# Side-chain substitutions in a nanobody against a restriction enzyme domain protein

The target was a bacterial Type I restriction enzyme R protein N-terminal domain-containing protein.

Target sequence: MSEPFRTRTDGGRTLVHDPVRRKWVALTPEEGVRQRLLADLLRLGYPVGLLAVERGVVFGGRTWRADVVAYGRDQRPLLLAECKAPGVPIDQTTFDQLARYNAVLDAPVLVVDNGAARYCCVRTASGWDFVDAVPRFGAG

Starting nanobody, numbered sequentially rather than by an antibody scheme: QLQLVESGGGLVQAGGSMRLSCAASGTVTVVVMGWHRQAPGKQRELVAKIFLGSSSYDDSVKGRFTISRDNTKNTVYLQMNSLKVEDTAVYYCAAKVLSNPSRTYWGQGTQVTVSS

Modelled complex:
């Protein structure tokens, strides 16, 4: 079992079903990373109705699209994730960009994922720290 | 691979100010930088850290200490104002890198002594 998401072929193109957007979308390398992350979030108890994909966010007079946002039951952002295609490196500029998006959303969990590596950091009373895994929904 | 070079420190009167600096050198991506301190007979404890443009502080230093980072030089600063005798400690620069974010790299420490 290699993929945790539904696929189909349509006219020679591979599509993936996105349970958050409730539609079939092109299965690009980046979309594969995103759909694996979404599957993992669902397995960790994140309600599908509290997930958003490619959400528009206004920052500095410009609109950005946040790749994945999870909300808590209080409807405040709980998790912000940035997905990259495999082979796109994760470096300091990746985290700088994520921090800028998070100035608006103020989520306590940040994730960066390029399929080869997944980094998660959480905000605690003592500030941000990396953690080994994305927290379960409702763990704090 | 990562070296932390601290500067500053020394003797200061209570009520005075002091600025510590720590430059991180190496070919690695430094993501977290901060300061810890260890008073005689005590455990090393977090003083301040900066990550993702966000600063956090131990309650005992809030309003008196300010951490900042020069993004172009991977250098972190600790401005210490209104110093108290209780701030006397060895201050350690700390950093985490992206390639191994569970590991903390430490400087050798610099003594700060606050006299009454």
């Amino acid at each position: 079992m290699s993929e945790p998401f539904r696929t189909r072929t349509d006219g020679g193109r591979t599509l993936v079903h996105d349970p958050v957007r409730r539609k079939w979308v092109a299965l690009t390398p980046e979309e594969g990373v995103r759909q694996r992350l979404l599957a993992d979030l669902l397995r960790l108890g994140y309600p599908v109705g509290l997930l958003a994909v490619e959400r528009g966010v206004v920052f500095g007079g410009r609109t950005w699209r946040a790749d994945v946002v999870a909300y808590g039951r209080d409807q405040r952002p709980l998790l912000l994730a940035e997905c990259k295609a495999p082979g796109v490196p994760i470096d300091q500029t990746t985290f700088d960009q994520l921090a800028r998006y998070n100035a608006v959303l103020d989520a306590p969990v940040l994730v960066v994922d390029n399929g080869a590596a997944r980094y998660c950091c959480v905000r605690t009373a003592s500030g941000w720290d990396f953690v080994d895994a994305v927290p379960r929904f409702g763990a704090g | 691979q990562l070296q932390l070079v601290e500067s500053g420190g020394g003797l200061v009167q209570a009520g005075g100010s002091m600025r510590l600096s720590c430059a991180a050198s190496g070919t690695v991506t430094v993501v977290v930088m901060g300061w810890h301190r260890q008073a005689p007979g005590k455990q090393r404890e977090l003083v301040a850290k900066i990550f993702l443009g966000s600063s956090s502080y131990d309650d005992s230093v809030k309003g008196r200490f300010t951490i900042s980072r020069d993004n172009t030089k991977n250098t972190v600063y600790l401005q210490m104002n209104s110093l108290k005798v209780e701030d006397t400690a060895v201050y350690y620069c700390a950093a985490k890198v992206l390639s191994n974010p569970s590991r903390t790299y430490w400087g050798q420490g610099t003594q700060v002594t606050v006299s009454s």

All structures and binding outcomes described here were computed, and none was measured.

## Round 1: V31Y/K49R/F51Y

V31Y/K49R/F51Y was evaluated first and was predicted to bind more weakly than the starting nanobody, which remained the working design. Binder Val31 in CDR1 had rested against target Phe130, and Phe51 in CDR2 against target Cys121, Trp128 and Phe130. Binder Lys49 had formed a salt bridge with target Asp129 and a hydrogen bond to the Trp128 backbone. All three replacements were larger, suggesting crowding, but the variant could not be placed reliably on the target.

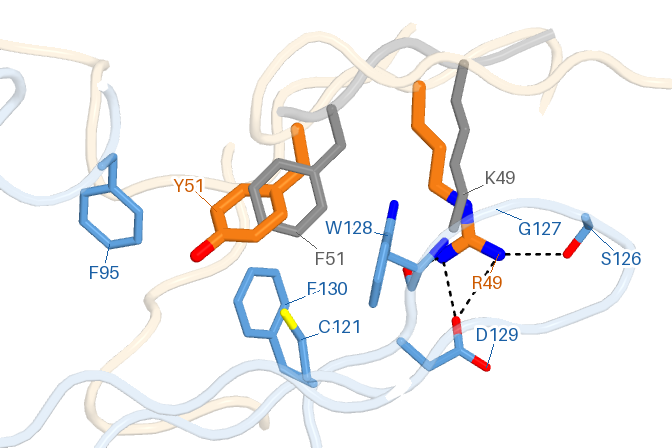
F51Y and K49R near target Cys121, Trp128, Asp129 and Phe130, with old side chains gray, new ones orange and target residues blue. The close-ups each come from a single predicted structure, whose polar contacts are dashed; the text follows the consensus of the predictions, so the two can differ.

## Round 2: S54Q/L98F

When S54Q/L98F was tried, modelled binding dropped. Binder Ser54 in CDR2 had only grazed target Trp128, whereas Leu98 in CDR3 had sat among target Ile90, Phe95, Tyr119 and Phe130. Disturbance of this hydrophobic cluster seemed the likelier cause, although no dependable structure emerged and the pairing left the effects unseparated.

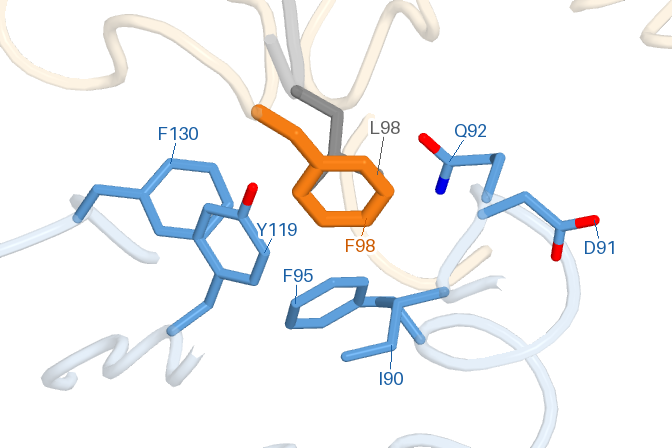
L98F beside target Ile90, Phe95, Tyr119 and Phe130.

## Round 3: F51R/S56T/P101L

Once F51R/S56T/P101L was in the sequence, predicted affinity was lower. Besides replacing binder Phe51, it altered Ser56 in CDR2, which had hydrogen-bonded to the backbone of target Ser126, and Pro101 in CDR3, which had lain against target Phe130. The new binding geometry was uncertain, and added charge, branching or altered loop flexibility could each have contributed.

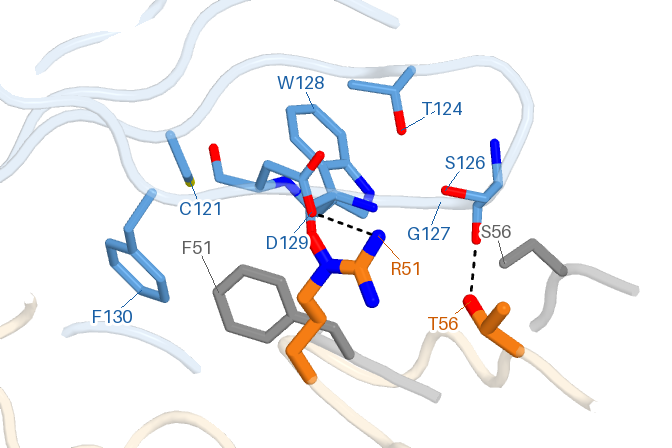
F51R and S56T near target Cys121, Ser126, Trp128 and Phe130.

## Round 4: F51R

The F51R variant showed reduced binding in the prediction, so this substitution was harmful without its earlier partners. The binder's phenyl ring had faced a largely nonpolar surface formed by target Cys121, Trp128 and Phe130. Arginine's contacts could not be established, but holding a long, charged side chain against that surface would plausibly carry a desolvation cost.

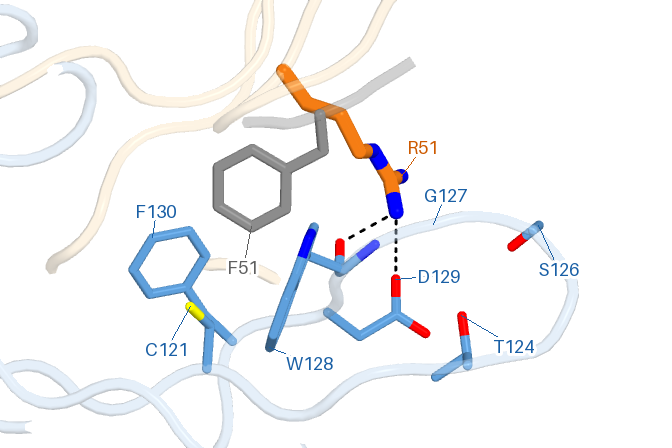
F51R beside target Cys121, Trp128, Asp129 and Phe130.

## Round 5: L98F

L98F alone appeared to leave computed affinity lower. Phenylalanine preserved the hydrophobic character of binder Leu98, so the difficulty probably lay in shape. A rigid, flat ring may not have fitted between target Ile90, Phe95, Tyr119 and Phe130 as leucine had, although the modelled complex was too uncertain to confirm this.

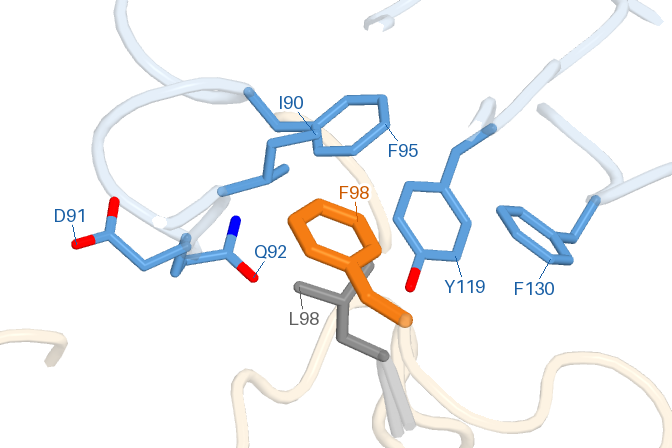
L98F among target Ile90, Asp91, Phe95, Tyr119 and Phe130.

## Round 6: V30R/P101V

On evaluation, V30R/P101V was expected to bind more weakly than the working design. Binder Val30 in CDR1 had made only glancing contact with target Gln92, while binder Pro101 had met target Phe130. Arginine might in principle have reached target Asp91, but no trustworthy arrangement supported such a pairing, and the loss could not be assigned to either substitution.

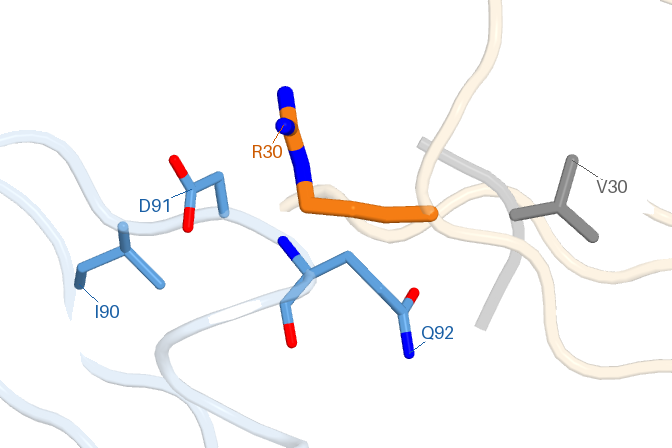
V30R, overlaid on the earlier design's pose, near target Ile90, Asp91 and Gln92.

## Round 7: F51T/L98I

F51T/L98I was tried next, and binding fell according to the model. Both original binder residues had touched target Phe130. Threonine put a small polar group in place of a ring, while isoleucine kept leucine's volume but moved its branch closer to the backbone. Either could have spoiled the fit; their new contacts were unresolved.

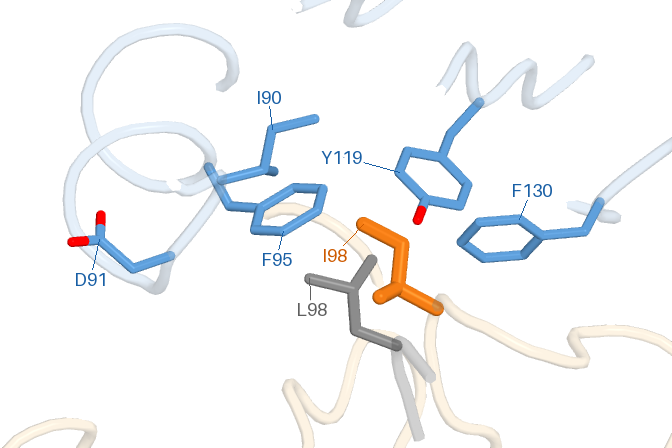
L98I beside target Ile90, Phe95, Tyr119 and Phe130.

## Round 8: L52H/S54R

With L52H/S54R in place, computed affinity was lower. Binder Leu52 in CDR2 had packed against target Phe95, Ala99 and Trp128, with binder Ser54 at the margin. Histidine and arginine brought polarity toward this hydrophobic patch, a plausible mismatch, though the variant had no well-defined position on the target.

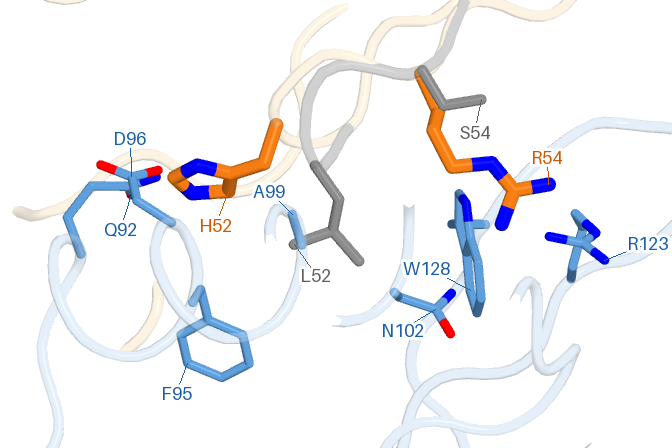
L52H and S54R, overlaid on the earlier design's pose, near target Phe95, Asp96, Ala99 and Trp128.

## Round 9: L98Y

The L98Y variant showed reduced predicted binding. Like phenylalanine, tyrosine at binder position 98 gave no reliable complex. Taken together, the two single substitutions suggested that the site bounded by target Ile90, Phe95, Tyr119 and Phe130 suited leucine better than a larger ring, despite its own aromatic lining.

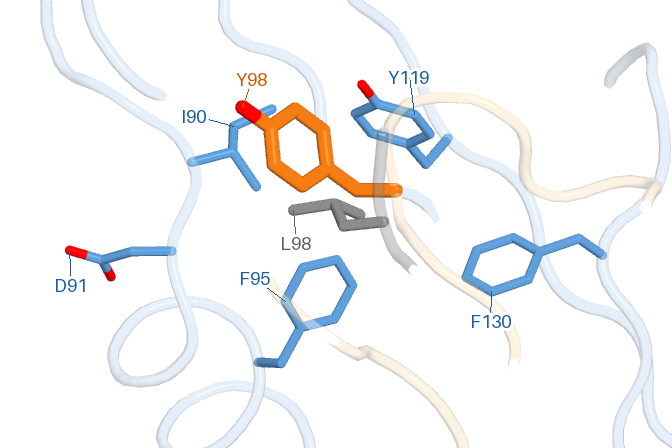
L98Y among target Ile90, Phe95, Tyr119 and Phe130.

## Round 10: V32W/K49F

V32W/K49F seemed, in the model, to leave affinity lower. Binder Val32 in CDR1 had just brushed target Phe130, and tryptophan added considerable bulk there. Phenylalanine could reproduce neither the salt bridge from binder Lys49 to target Asp129 nor a side-chain hydrogen bond to the Trp128 backbone. Both explanations remained inferences, since the variant's placement was doubtful.

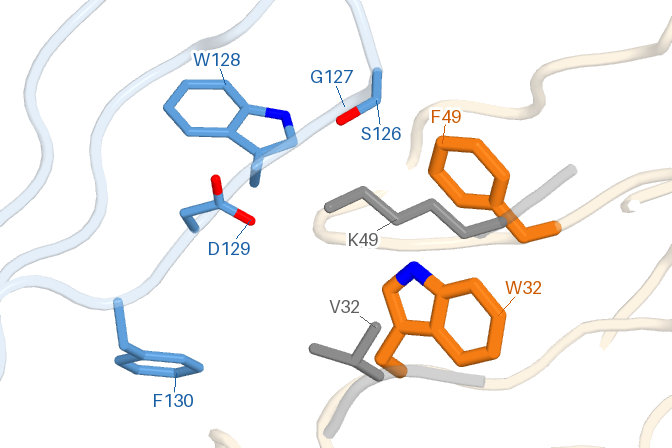
K49F and V32W near target Trp128, Asp129 and Phe130.

## Round 11: S56E/P101M

S56E/P101M was evaluated and predicted to bind more weakly than the working design. Glutamate's carboxylate could not donate a hydrogen bond to the backbone of target Ser126 as binder Ser56 may have done, and methionine replaced the rigid proline beside target Phe130. Without a credible structure, these effects could not be distinguished.

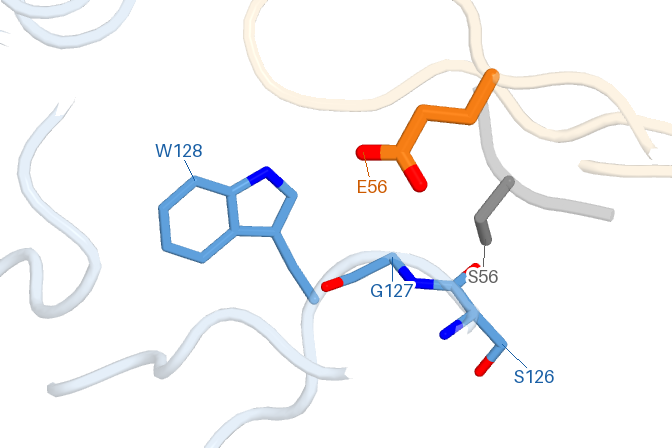
S56E beside target Ser126, Gly127 and Trp128.

## Round 12: L52V/L98W/P101Q

When L52V/L98W/P101Q was tried, modelled binding dropped, and the starting nanobody was still the working design. Valine shortened the binder side chain facing target Phe95 and Ala99, and glutamine introduced polarity near target Phe130. Tryptophan at binder position 98 fitted the pattern of unfavorable rings there, but its effect was not isolated and the new contacts were indeterminate.

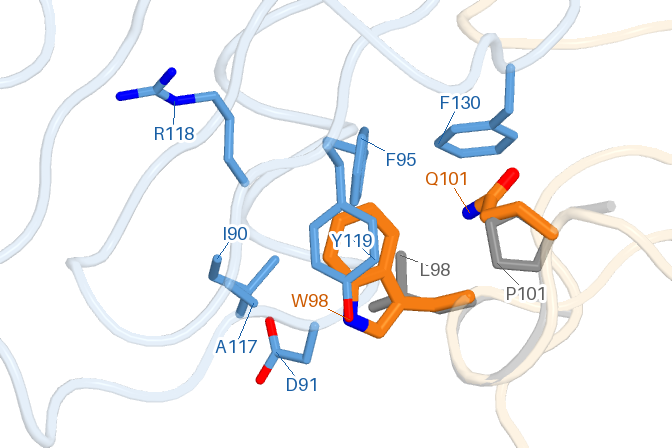
L98W and P101Q, overlaid on the earlier design's pose, near target Ile90, Phe95, Tyr119 and Phe130.

## Round 13: T29Q

Once T29Q was in the sequence, predicted affinity was higher, and this variant became the working design. Binder Thr29 in CDR1 had contacted target Asp91 and Gln92, whereas Gln29 rested against Asp91 alone. A flexible, neutral amide was chemically reasonable at this polar edge, but no new hydrogen bond appeared, and the contacts did not explain the gain.

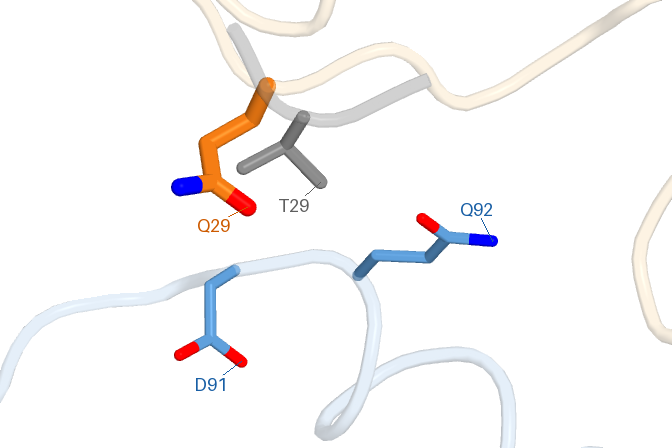
T29Q beside target Asp91 and Gln92.

## Round 14: S56Y/N100R/S102V

The S56Y/N100R/S102V variant showed improved binding in the prediction, and all three substitutions were carried forward with T29Q. Binder Tyr56 packed against target Ser126 in place of serine's hydrogen bond. In CDR3, Asn100 had lacked a stable partner, but Arg100 lay against target Ala116 and Ala117 and hydrogen-bonded to the Ala116 backbone. Binder Ser102 had scarcely reached target Asp132, whereas Val102 met target Tyr119 and Phe130.

Elsewhere, target Phe130 gained contact with binder Leu98 relative to the preceding model and lost it with Pro101. Target Asp129 lost its contact with binder Phe51 and its salt bridge with binder Lys96. Broader packing may have outweighed these losses, but no single substitution could be credited.

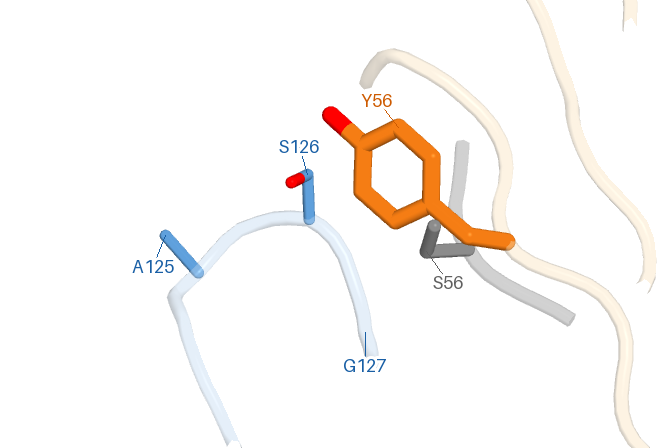
S56Y beside target Ala125, Ser126 and Gly127.

## Round 15: V102F

V102F appeared to leave computed affinity lower, so valine was retained. Binder Phe102 reached the same target residues as valine, Tyr119 and Phe130. Meanwhile binder Arg100 lost its hydrogen bond to the backbone of target Ala116 and its contact with Ala117, settling against Tyr119 instead. The larger ring may therefore have disturbed its neighbor without acquiring new partners.

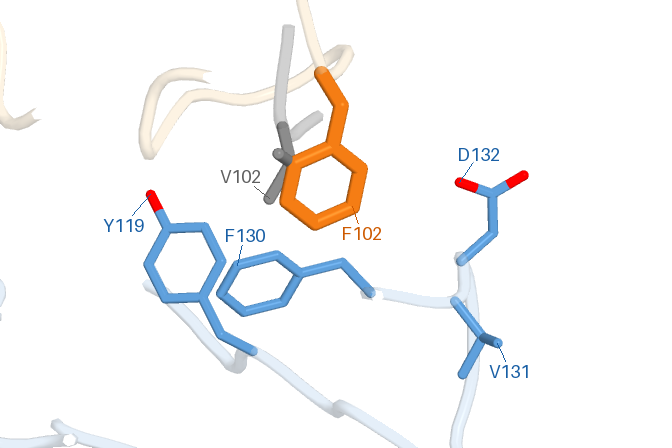
V102F near target Tyr119, Phe130, Val131 and Asp132.

## Round 16: F51G/S99E

On evaluation, F51G/S99E was predicted to bind about as strongly as the working design and was not adopted. Binder Gly51 gave up the ring's contacts with target Phe95, Cys121, Trp128 and Phe130. In CDR3, Glu99 formed a hydrogen bond through its backbone to target Tyr119, which serine had only skimmed.

Binder Leu52 left target Ala99 and picked up Cys121 and Phe130, while binder Val32 and Leu98 lost contact with Phe130. The ring at position 51 was thus dispensable in this setting, perhaps because Leu52 partly took its place or the new hydrogen bond compensated.

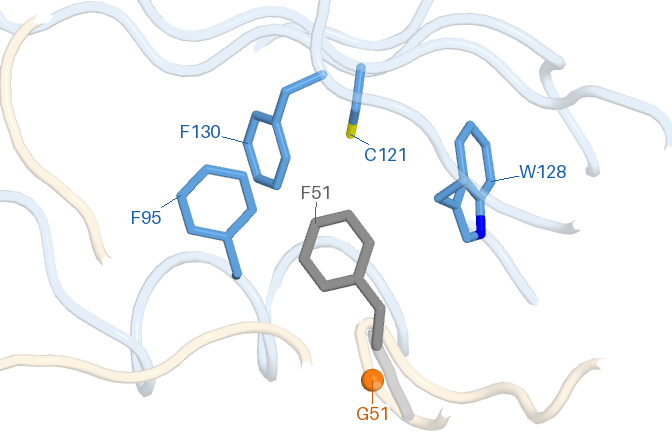
F51G beside target Phe95, Cys121, Trp128 and Phe130.

## Round 17: V31T/K96Q

V31T/K96Q was tried, and modelled binding rose, making this the working design. Binder Thr31 kept valine's contact with target Phe130 but not with Gln92. Binder Lys96 in CDR3, already without its salt bridge, had been in marginal contact with target Phe130; Gln96 hydrogen-bonded to that residue's backbone.

Binder Lys49 gained contact with target Gly127, and binder Tyr56 with target Ala125, while binder Val102 exchanged target Tyr119 for Val131. Binder Phe51 and Leu98 lost target Cys121 and Phe95, respectively. Replacing an unpaired charge with a hydrogen-bonding amide was a plausible source of the gain, but neither substitution was tested alone.

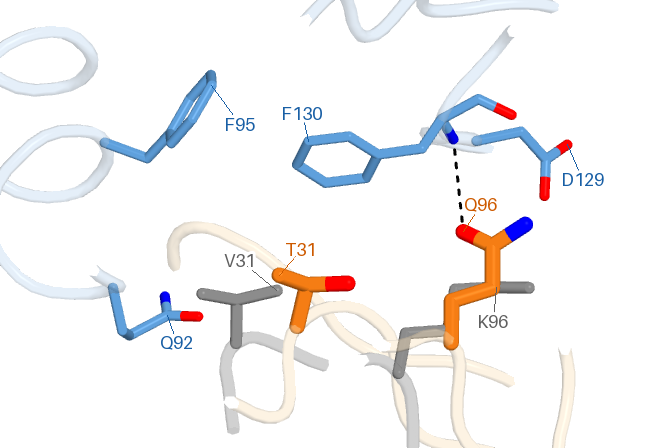
V31T and K96Q near target Gln92, Phe95, Asp129 and Phe130.

## The resulting design and what the predictions favored

The best design overall was T29Q/V31T/S56Y/K96Q/N100R/S102V. It was predicted to bind far better than the starting nanobody, with moderate confidence in the modelled interface.

Final sequence: QLQLVESGGGLVQAGGSMRLSCAASGTVQVTVMGWHRQAPGKQRELVAKIFLGSSYYDDSVKGRFTISRDNTKNTVYLQMNSLKVEDTAVYYCAAQVLSRPVRTYWGQGTQVTVSS

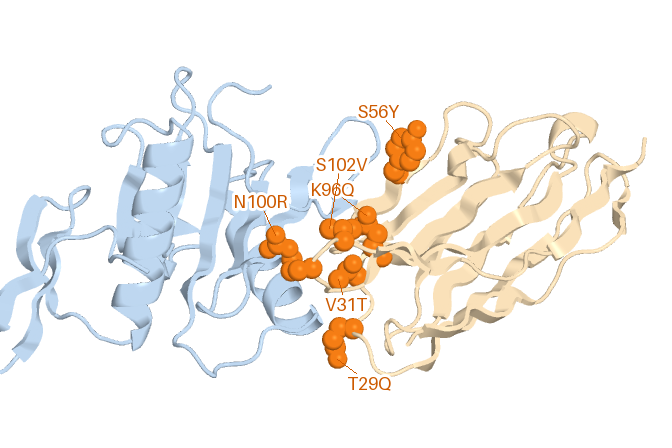
The whole final complex, with the target pale blue, the binder pale orange and side chains that differ from the start as orange spheres.

The predictions favored a hydrophobic center around target Phe95 and Phe130. In the final model, binder Phe51 met both residues and Trp128, binder Leu52 covered target Phe95 and Ala99, and binder Leu98 lay against target Ile90, Asp91, Tyr119 and Phe130. Compact binder side chains, Thr31, Val32 and Val102, also surrounded target Phe130.

Around this center, the favored design bonded extensively to the target's backbone: binder Lys49 to Ser126 and Trp128, Gln96 to Phe130, and Arg100, in the final model, to Arg118. Lys49 also kept its salt bridge with target Asp129, and the backbone of Val102 bonded to target Asp132. At the edges, binder Gln29 lay against target Asp91, and Tyr56 against target Ala125 and Ser126. Of the adopted substitutions, only T29Q was supported in isolation.

The clearest things to avoid, according to the predictions, were aromatic rings at binder positions 98 and 102 and arginine at 51, although glycine at 51 was tolerated alongside S99E. Replacing binder Lys49, Leu52 or Pro101 always accompanied weaker predicted binding, but only in combinations, so the case for conserving them was less firm.